User: A phenylalanine sits on a helix of my target, a nuclear transport factor 2 family protein from Bacteroidales, facing a 74-residue minibinder.

The target is: MTEGIADATLQKAMEKNASLLLSSFNTAVMEGKKPKIDKDWCTDGAKKSIEELWKNSTIACPLSLVKEKVTRLPGGGYQIRNIAITVLSAPKDKQDQEIVINFSNQGLIDYVNIALEQNRYVDIIGANISLKDFARRQIIVDFVESFRTAYNRKDIKYIESVFSDDALIITGKVIKVKKSDNPYFNSLGRERVEYMTQSKAQYIAGLKRCFKRNKYIDVEFEDIEVMRHPANPTIYGVTLKQEWGSSTYNDTGFVFLLIDFKDETQPCIQVRTWQPERYNNKVLDRNERFSLDSFNIH

The starting binder is: MDFDALVDEMERRMKGMSDEEIKEYLRRMLRENFGIDDEDENLDTFIDFLYDMHREGYSRDLLRRILQALASED

Here is the predicted structure of the unmutated complex.
Amino acid sequence: MTEGIADATLQKAMEKNASLLLSSFNTAVMEGKKPKIDKDWCTDGAKKSIEELWKNSTIACPLSLVKEKVTRLPGGGYQIRNIAITVLSAPKDKQDQEIVINFSNQGLIDYVNIALEQNRYVDIIGANISLKDFARRQIIVDFVESFRTAYNRKDIKYIESVFSDDALIITGKVIKVKKSDNPYFNSLGRERVEYMTQSKAQYIAGLKRCFKRNKYIDVEFEDIEVMRHPANPTIYGVTLKQEWGSSTYNDTGFVFLLIDFKDETQPCIQVRTWQPERYNNKVLDRNERFSLDSFNIH
Amino acid sequence: MDFDALVDEMERRMKGMSDEEIKEYLRRMLRENFGIDDEDENLDTFIDFLYDMHREGYSRDLLRRILQALASED
Repeated sequence: MTEGIADATLQKAMEKNASLLLSSFNTAVMEGKKPKIDKDWCTDGAKKSIEELWKNSTIACPLSLVKEKVTRLPGGGYQIRNIAITVLSAPKDKQDQEIVINFSNQGLIDYVNIALEQNRYVDIIGANISLKDFARRQIIVDFVESFRTAYNRKDIKYIESVFSDDALIITGKVIKVKKSDNPYFNSLGRERVEYMTQSKAQYIAGLKRCFKRNKYIDVEFEDIEVMRHPANPTIYGVTLKQEWGSSTYNDTGFVFLLIDFKDETQPCIQVRTWQPERYNNKVLDRNERFSLDSFNIH
Repeated sequence: MDFDALVDEMERRMKGMSDEEIKEYLRRMLRENFGIDDEDENLDTFIDFLYDMHREGYSRDLLRRILQALASED
């Protein structure tokens, strides 16, 4: 049931707040200054995260008046998706993008993220087998968008908050194998993928050093797939291809996330894996990639 | 259930409806065809999702697959 006056008033407030944000970006671009982010239309946390996003992404908006559909989020709050922007700091062929704006229950801007492609979004949430699964898939998409954006804005506190304390992190590395006197072994290729395990504390410590060392981080997620565990409906797997760009290096890899909905409003990462895209001049086979069935979950 | 026939009927019904009429129809359709409780906390959001797909002109095949998935049970 639609709540008429309350919904309409709140919707107009959210449209206004979104429009003010986009206008502040456009004004900042025109004046060559930082955008003025006012706490009257965003939460304190959002103000900081938007300012961090701006440091790494100069954003202009072709249309600063927002009249887009506001949708309700599972667990509370609201969202406007598919807001067209131009990322002026990006290469020309990647400048046209979309953002998603999340709002608190009071209509204040709470998060701003780079949106998944609209068709990808629809495919993920439309694979639902119940309304609960539908809601969890929406939460997972919101999480993936936020997780990606957190790397771009170097938001270490957010990233730390979404991993369980006992999370398992597995990272693959391409290593070179010494040339063998036996031609057979040389024909298998000179590269191998070696895996190492990290605790949450080790992963976060390394990420802090990476963030400090790099002037910018630009992460893109592609080929996102979401799967519910067949035996445990609160466990989900996410697979994706990660394009990592930074001031010190670039790489491409396959990421798997195992996500647990013990808290229905905040997914928690129990497992994160990263595998290099290529070794021995070939793309890592799909059967070599981590997926939901790679892990026993009880 | 014949999901192609269901999608045909949905599109025929919604063609002349206002936005509010479409959402009311979708609520009734979900209750009558899928047994979804009017008090389900996620129902309004799912109705909005289906409504948005209708407005954006997403393919009939995608809508059919979404409804088929929703009818699935373990």

Advisor: That is the target's F134, which meets the binder's third helix. Every structure and outcome here is computed rather than measured. Each mutant is compared with the parent, the best binder so far.

User: Would F49V in the binder count as affinity-maturing?

Advisor: No, it is predicted to erode affinity severely. F49, on helix 3, rests against the target's V122, I125, G126 and F134. With valine, no reliable bound arrangement emerges, perhaps because it is too small for that hydrophobic patch.

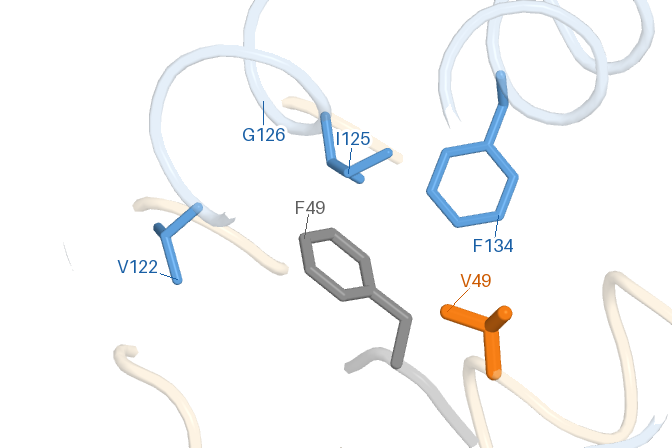
F49V beside the target's V122, I125, G126 and F134, with the old side chain gray, the new one orange and target residues blue. In every panel, a dashed line is a polar contact in that particular model; the text follows the consensus of the predictions, so the two can differ.

User: Is L70H an upgrade or a downgrade?

Advisor: A predicted upgrade. L70, on helix 4, touches the target's S130 and makes a backbone hydrogen bond with N128. Histidine also bonds to N128 and lies against I129, S130 and L131, while the binder's A69 reaches I129. A polar ring may suit this partly polar loop, despite lost binder contacts with the target's K132 and V122. This mutant becomes the parent.

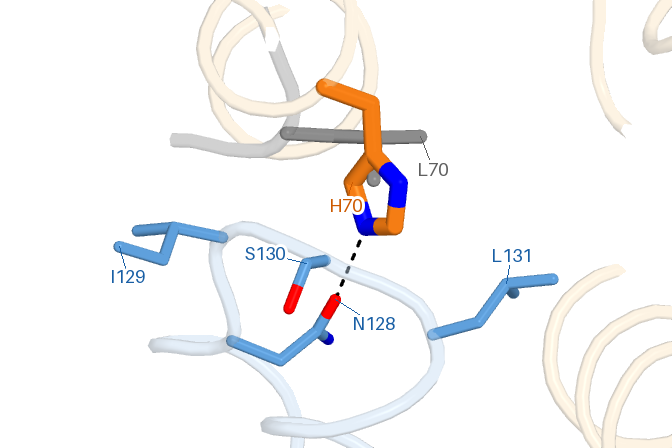
L70H with the target's N128, I129, S130 and L131.

User: Should R65L go into an affinity-maturation round?

Advisor: No, it seems to undermine predicted binding. Neither side chain at this helix 4 position touches the target consistently, and the binder's D52 even gains a salt bridge to the target's K69. The contacts leave the decline unexplained.

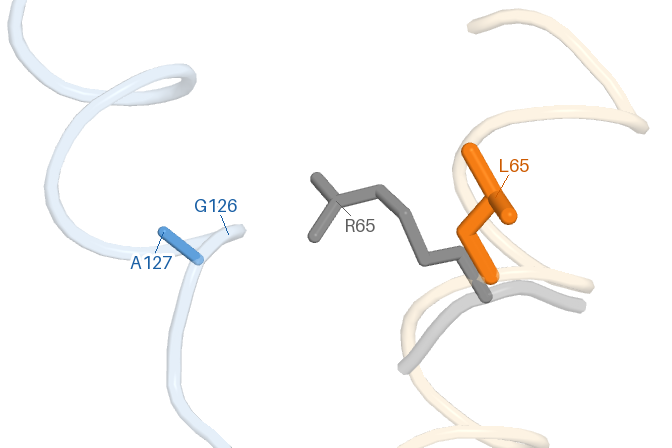
R65L near the target's G126 and A127.

User: What would you expect D52N to do to binding strength?

Advisor: Probably strengthen it greatly, by the prediction. D52, on helix 3, only grazes the target's K69 and T71, whereas asparagine hydrogen-bonds to T71. Its amide can donate a hydrogen bond, which may suit this strand better than a carboxylate. The binder's D19 also pairs with K69, though its K23 and R27 now sit near the target's like-charged R72. The parent now carries L70H+D52N.

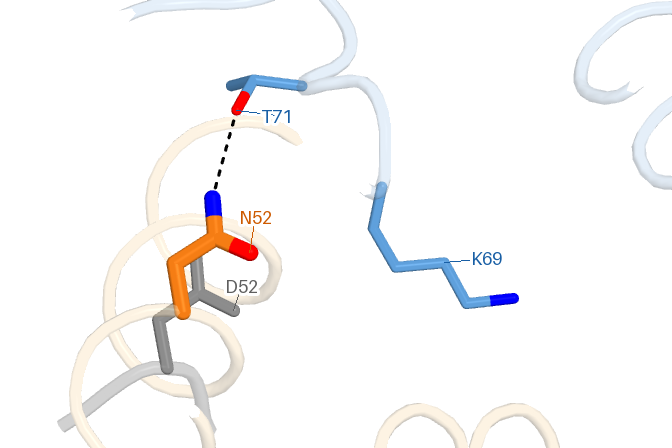
D52N with the target's K69 and T71.

User: What does E73T do to affinity?

Advisor: It leaves predicted affinity about where it is. E73, on helix 4, leans on the target's I129, while threonine just brushes I129 and S130. The binder's D19 loses its salt bridge too, so neither contact looks essential. The parent stays.

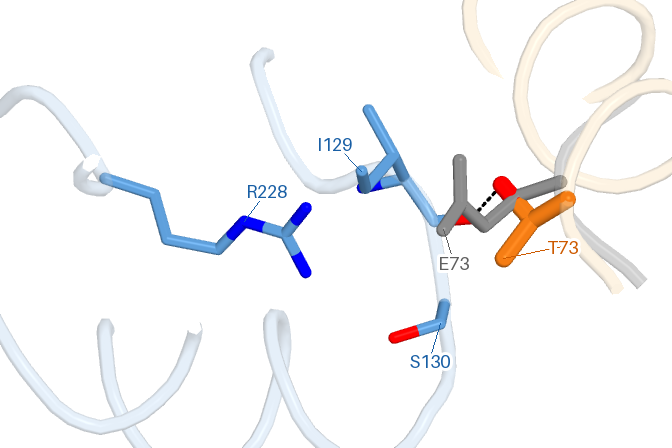
E73T near the target's I129, S130 and R228.

User: Identify the impact of F49L on binding strength.

Advisor: Modelled binding strength decreases sharply. In this parent, F49 contacts the target's Y121, I125 and F134. Leucine keeps the last two but loses Y121, and contacts shift elsewhere. Taken with valine, this suggests that the patch needs the size and flat face of an aromatic ring.

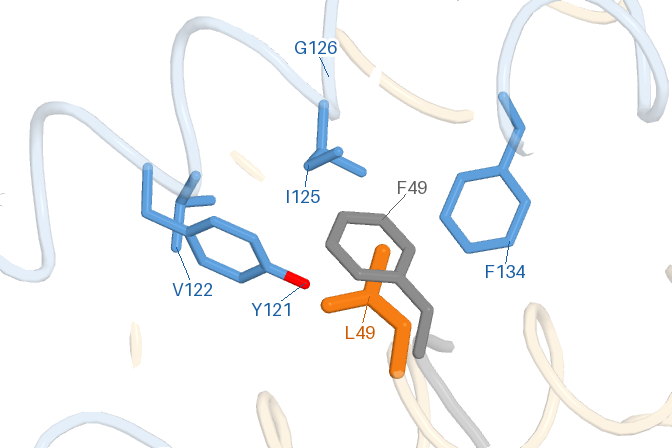
F49L among the target's Y121, V122, I125, G126 and F134.

User: Would D48S mature affinity?

Advisor: No, it erodes predicted affinity heavily. D48, on helix 3, touches the target's T71 and holds R72 by both a salt bridge and a hydrogen bond to its backbone. Serine keeps only the T71 contact, and the binder's N52 loses its hydrogen bond. The carboxylate probably anchors this stretch.

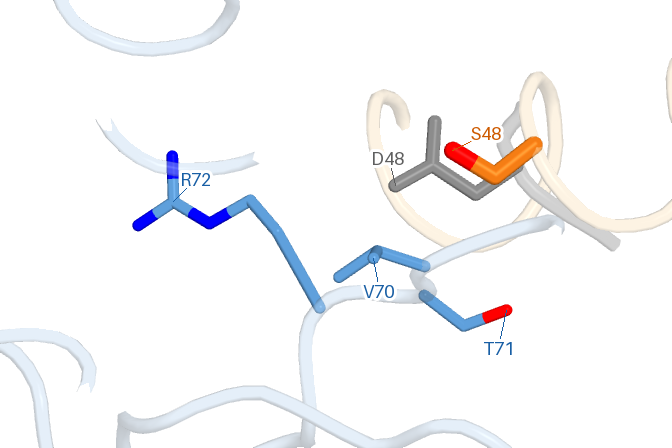
D48S beside the target's V70, T71 and R72.

User: Is K23D a step up or down?

Advisor: Neither; the prediction is a sideways move. On helix 2, aspartate turns a like-charge encounter with the target's R72 into a salt bridge and touches its I5. However, the binder's T45 and Y51 lose contact with the target's P74 and K69, respectively, which may cancel the benefit. The parent keeps lysine.

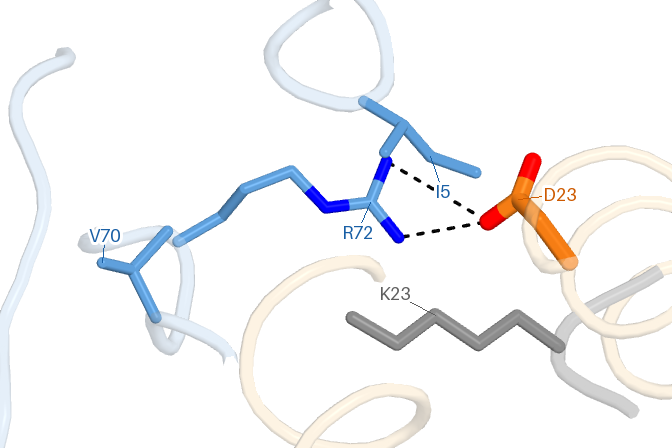
K23D with the target's I5, V70 and R72.

User: Does F46V belong in a maturation round?

Advisor: No, it seems to undermine modelled binding badly. F46, on helix 3, nestles against the target's L131 and F134. Valine still reaches both, but presumably fills the space less well. The binder also loses the contacts from H70 to the target's I129 and from D19 to its K69.

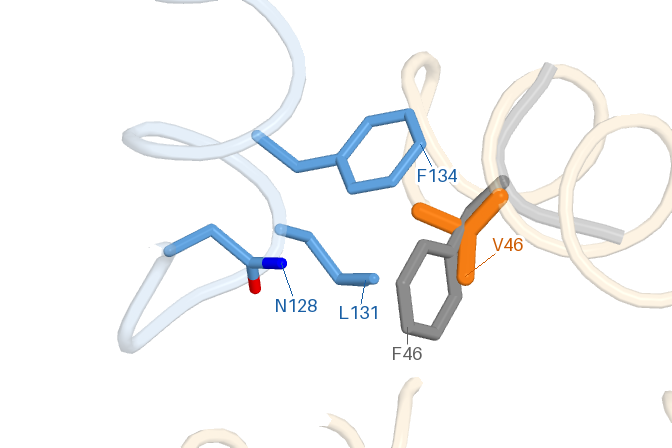
F46V beside the target's N128, L131 and F134.

User: What do you expect from D44E?

Advisor: Probably weaker binding, according to the prediction. D44, on helix 3, lies against the target's R72 and forms a salt bridge with it. Glutamate has the same charge but makes no lasting target contact, so its extra carbon may misplace the carboxylate.

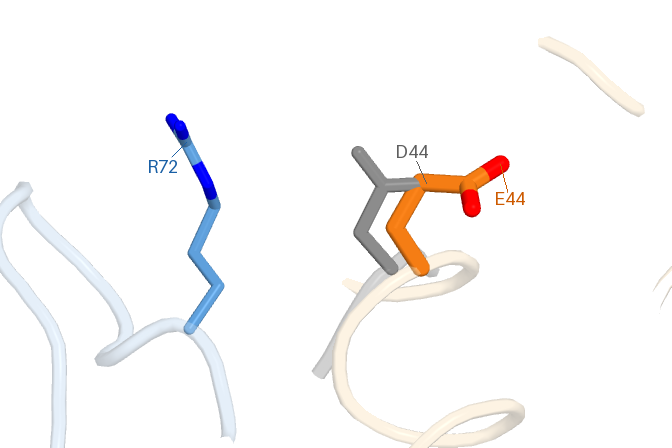
D44E with the target's R72.

User: How does Y58F affect affinity?

Advisor: It leaves computed affinity essentially alone. Y58, in a binder loop, hydrogen-bonds to the target's N119 and touches V122. Phenylalanine lacks the hydroxyl and holds neither contact, suggesting that they contribute little. The parent is unchanged.

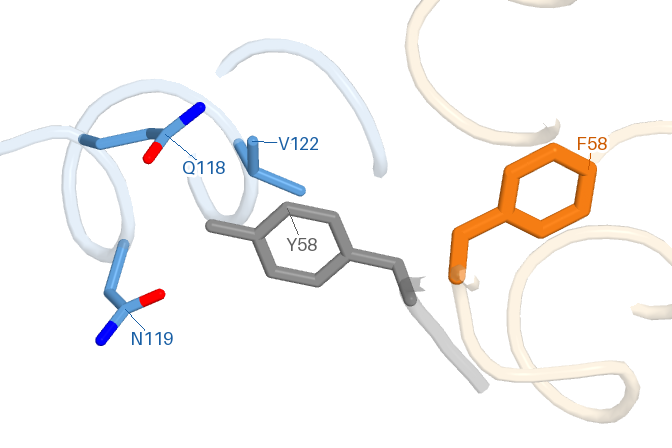
Y58F near the target's Q118, N119 and V122.

User: What is the impact of D44S?

Advisor: Predicted binding strength decreases. Serine still touches the target's R72 but cannot form the salt bridge, and a new one from the binder's R27 to the target's E3 does not make up for it. Alongside glutamate, this suggests that both charge and length matter here.

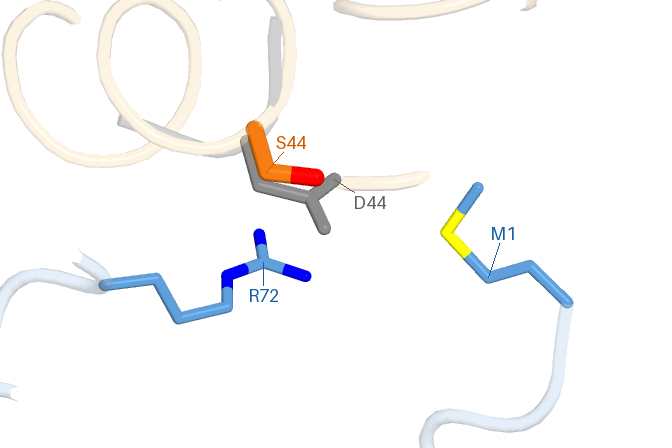
D44S with the target's M1 and R72.

User: Would E73D be a maturing substitution?

Advisor: No, predicted affinity stays flat. The shorter acid touches the target's I129 just as glutamate does. As with threonine, the position appears tolerant, and the parent stays.

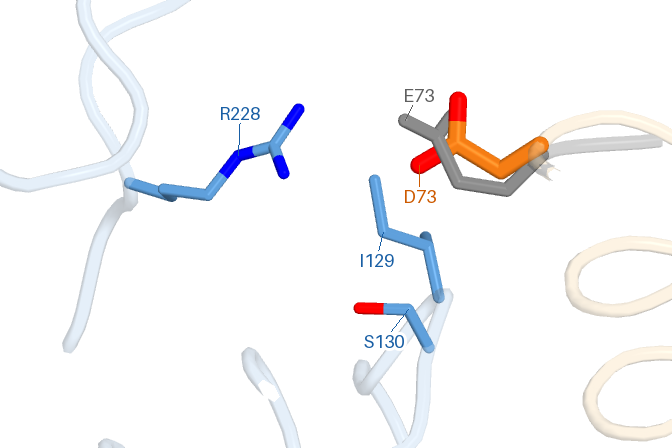
E73D near the target's I129, S130 and R228.

User: Is D48G an upgrade or a downgrade?

Advisor: A large predicted downgrade. Glycine gives up aspartate's steady contacts with the target's T71 and R72, and may also loosen the helix. Since serine suffers too, the missing carboxylate is the likelier shared cause.

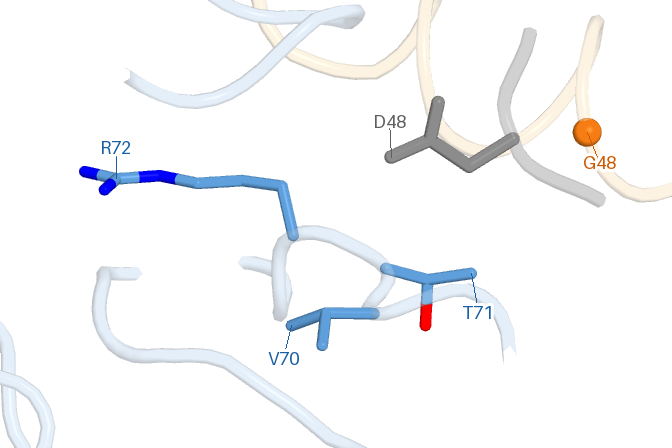
D48G beside the target's V70, T71 and R72.

User: Which design comes out best?

Advisor: L70H+D52N, predicted to bind far better than the start, with a confidently modelled interface.

Its sequence is: MDFDALVDEMERRMKGMSDEEIKEYLRRMLRENFGIDDEDENLDTFIDFLYNMHREGYSRDLLRRILQAHASED

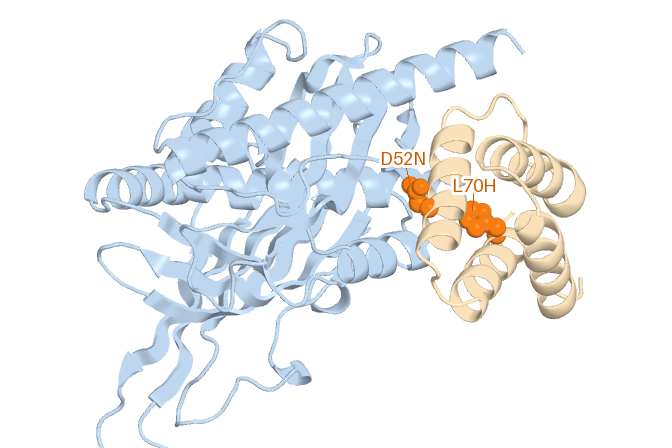
The whole final complex, with the target pale blue, the binder pale orange and the side chains that differ from the start as orange spheres.

User: What does this target want from a binder?

Advisor: The predictions favor phenylalanines at binder positions 46 and 49, covering the target's Y121, I125, L131 and F134. They favor aspartates at 44 and 48 for the target's R72, asparagine at 52 for its T71, and histidine at 70 along its loop from N128.

They disfavor smaller aliphatic side chains in place of those phenylalanines, removing either aspartate's charge, lengthening the acid at 44 and, for unclear reasons, leucine at 65. Binder positions 23, 58 and 73 tolerate the substitutions tried, without a predicted gain.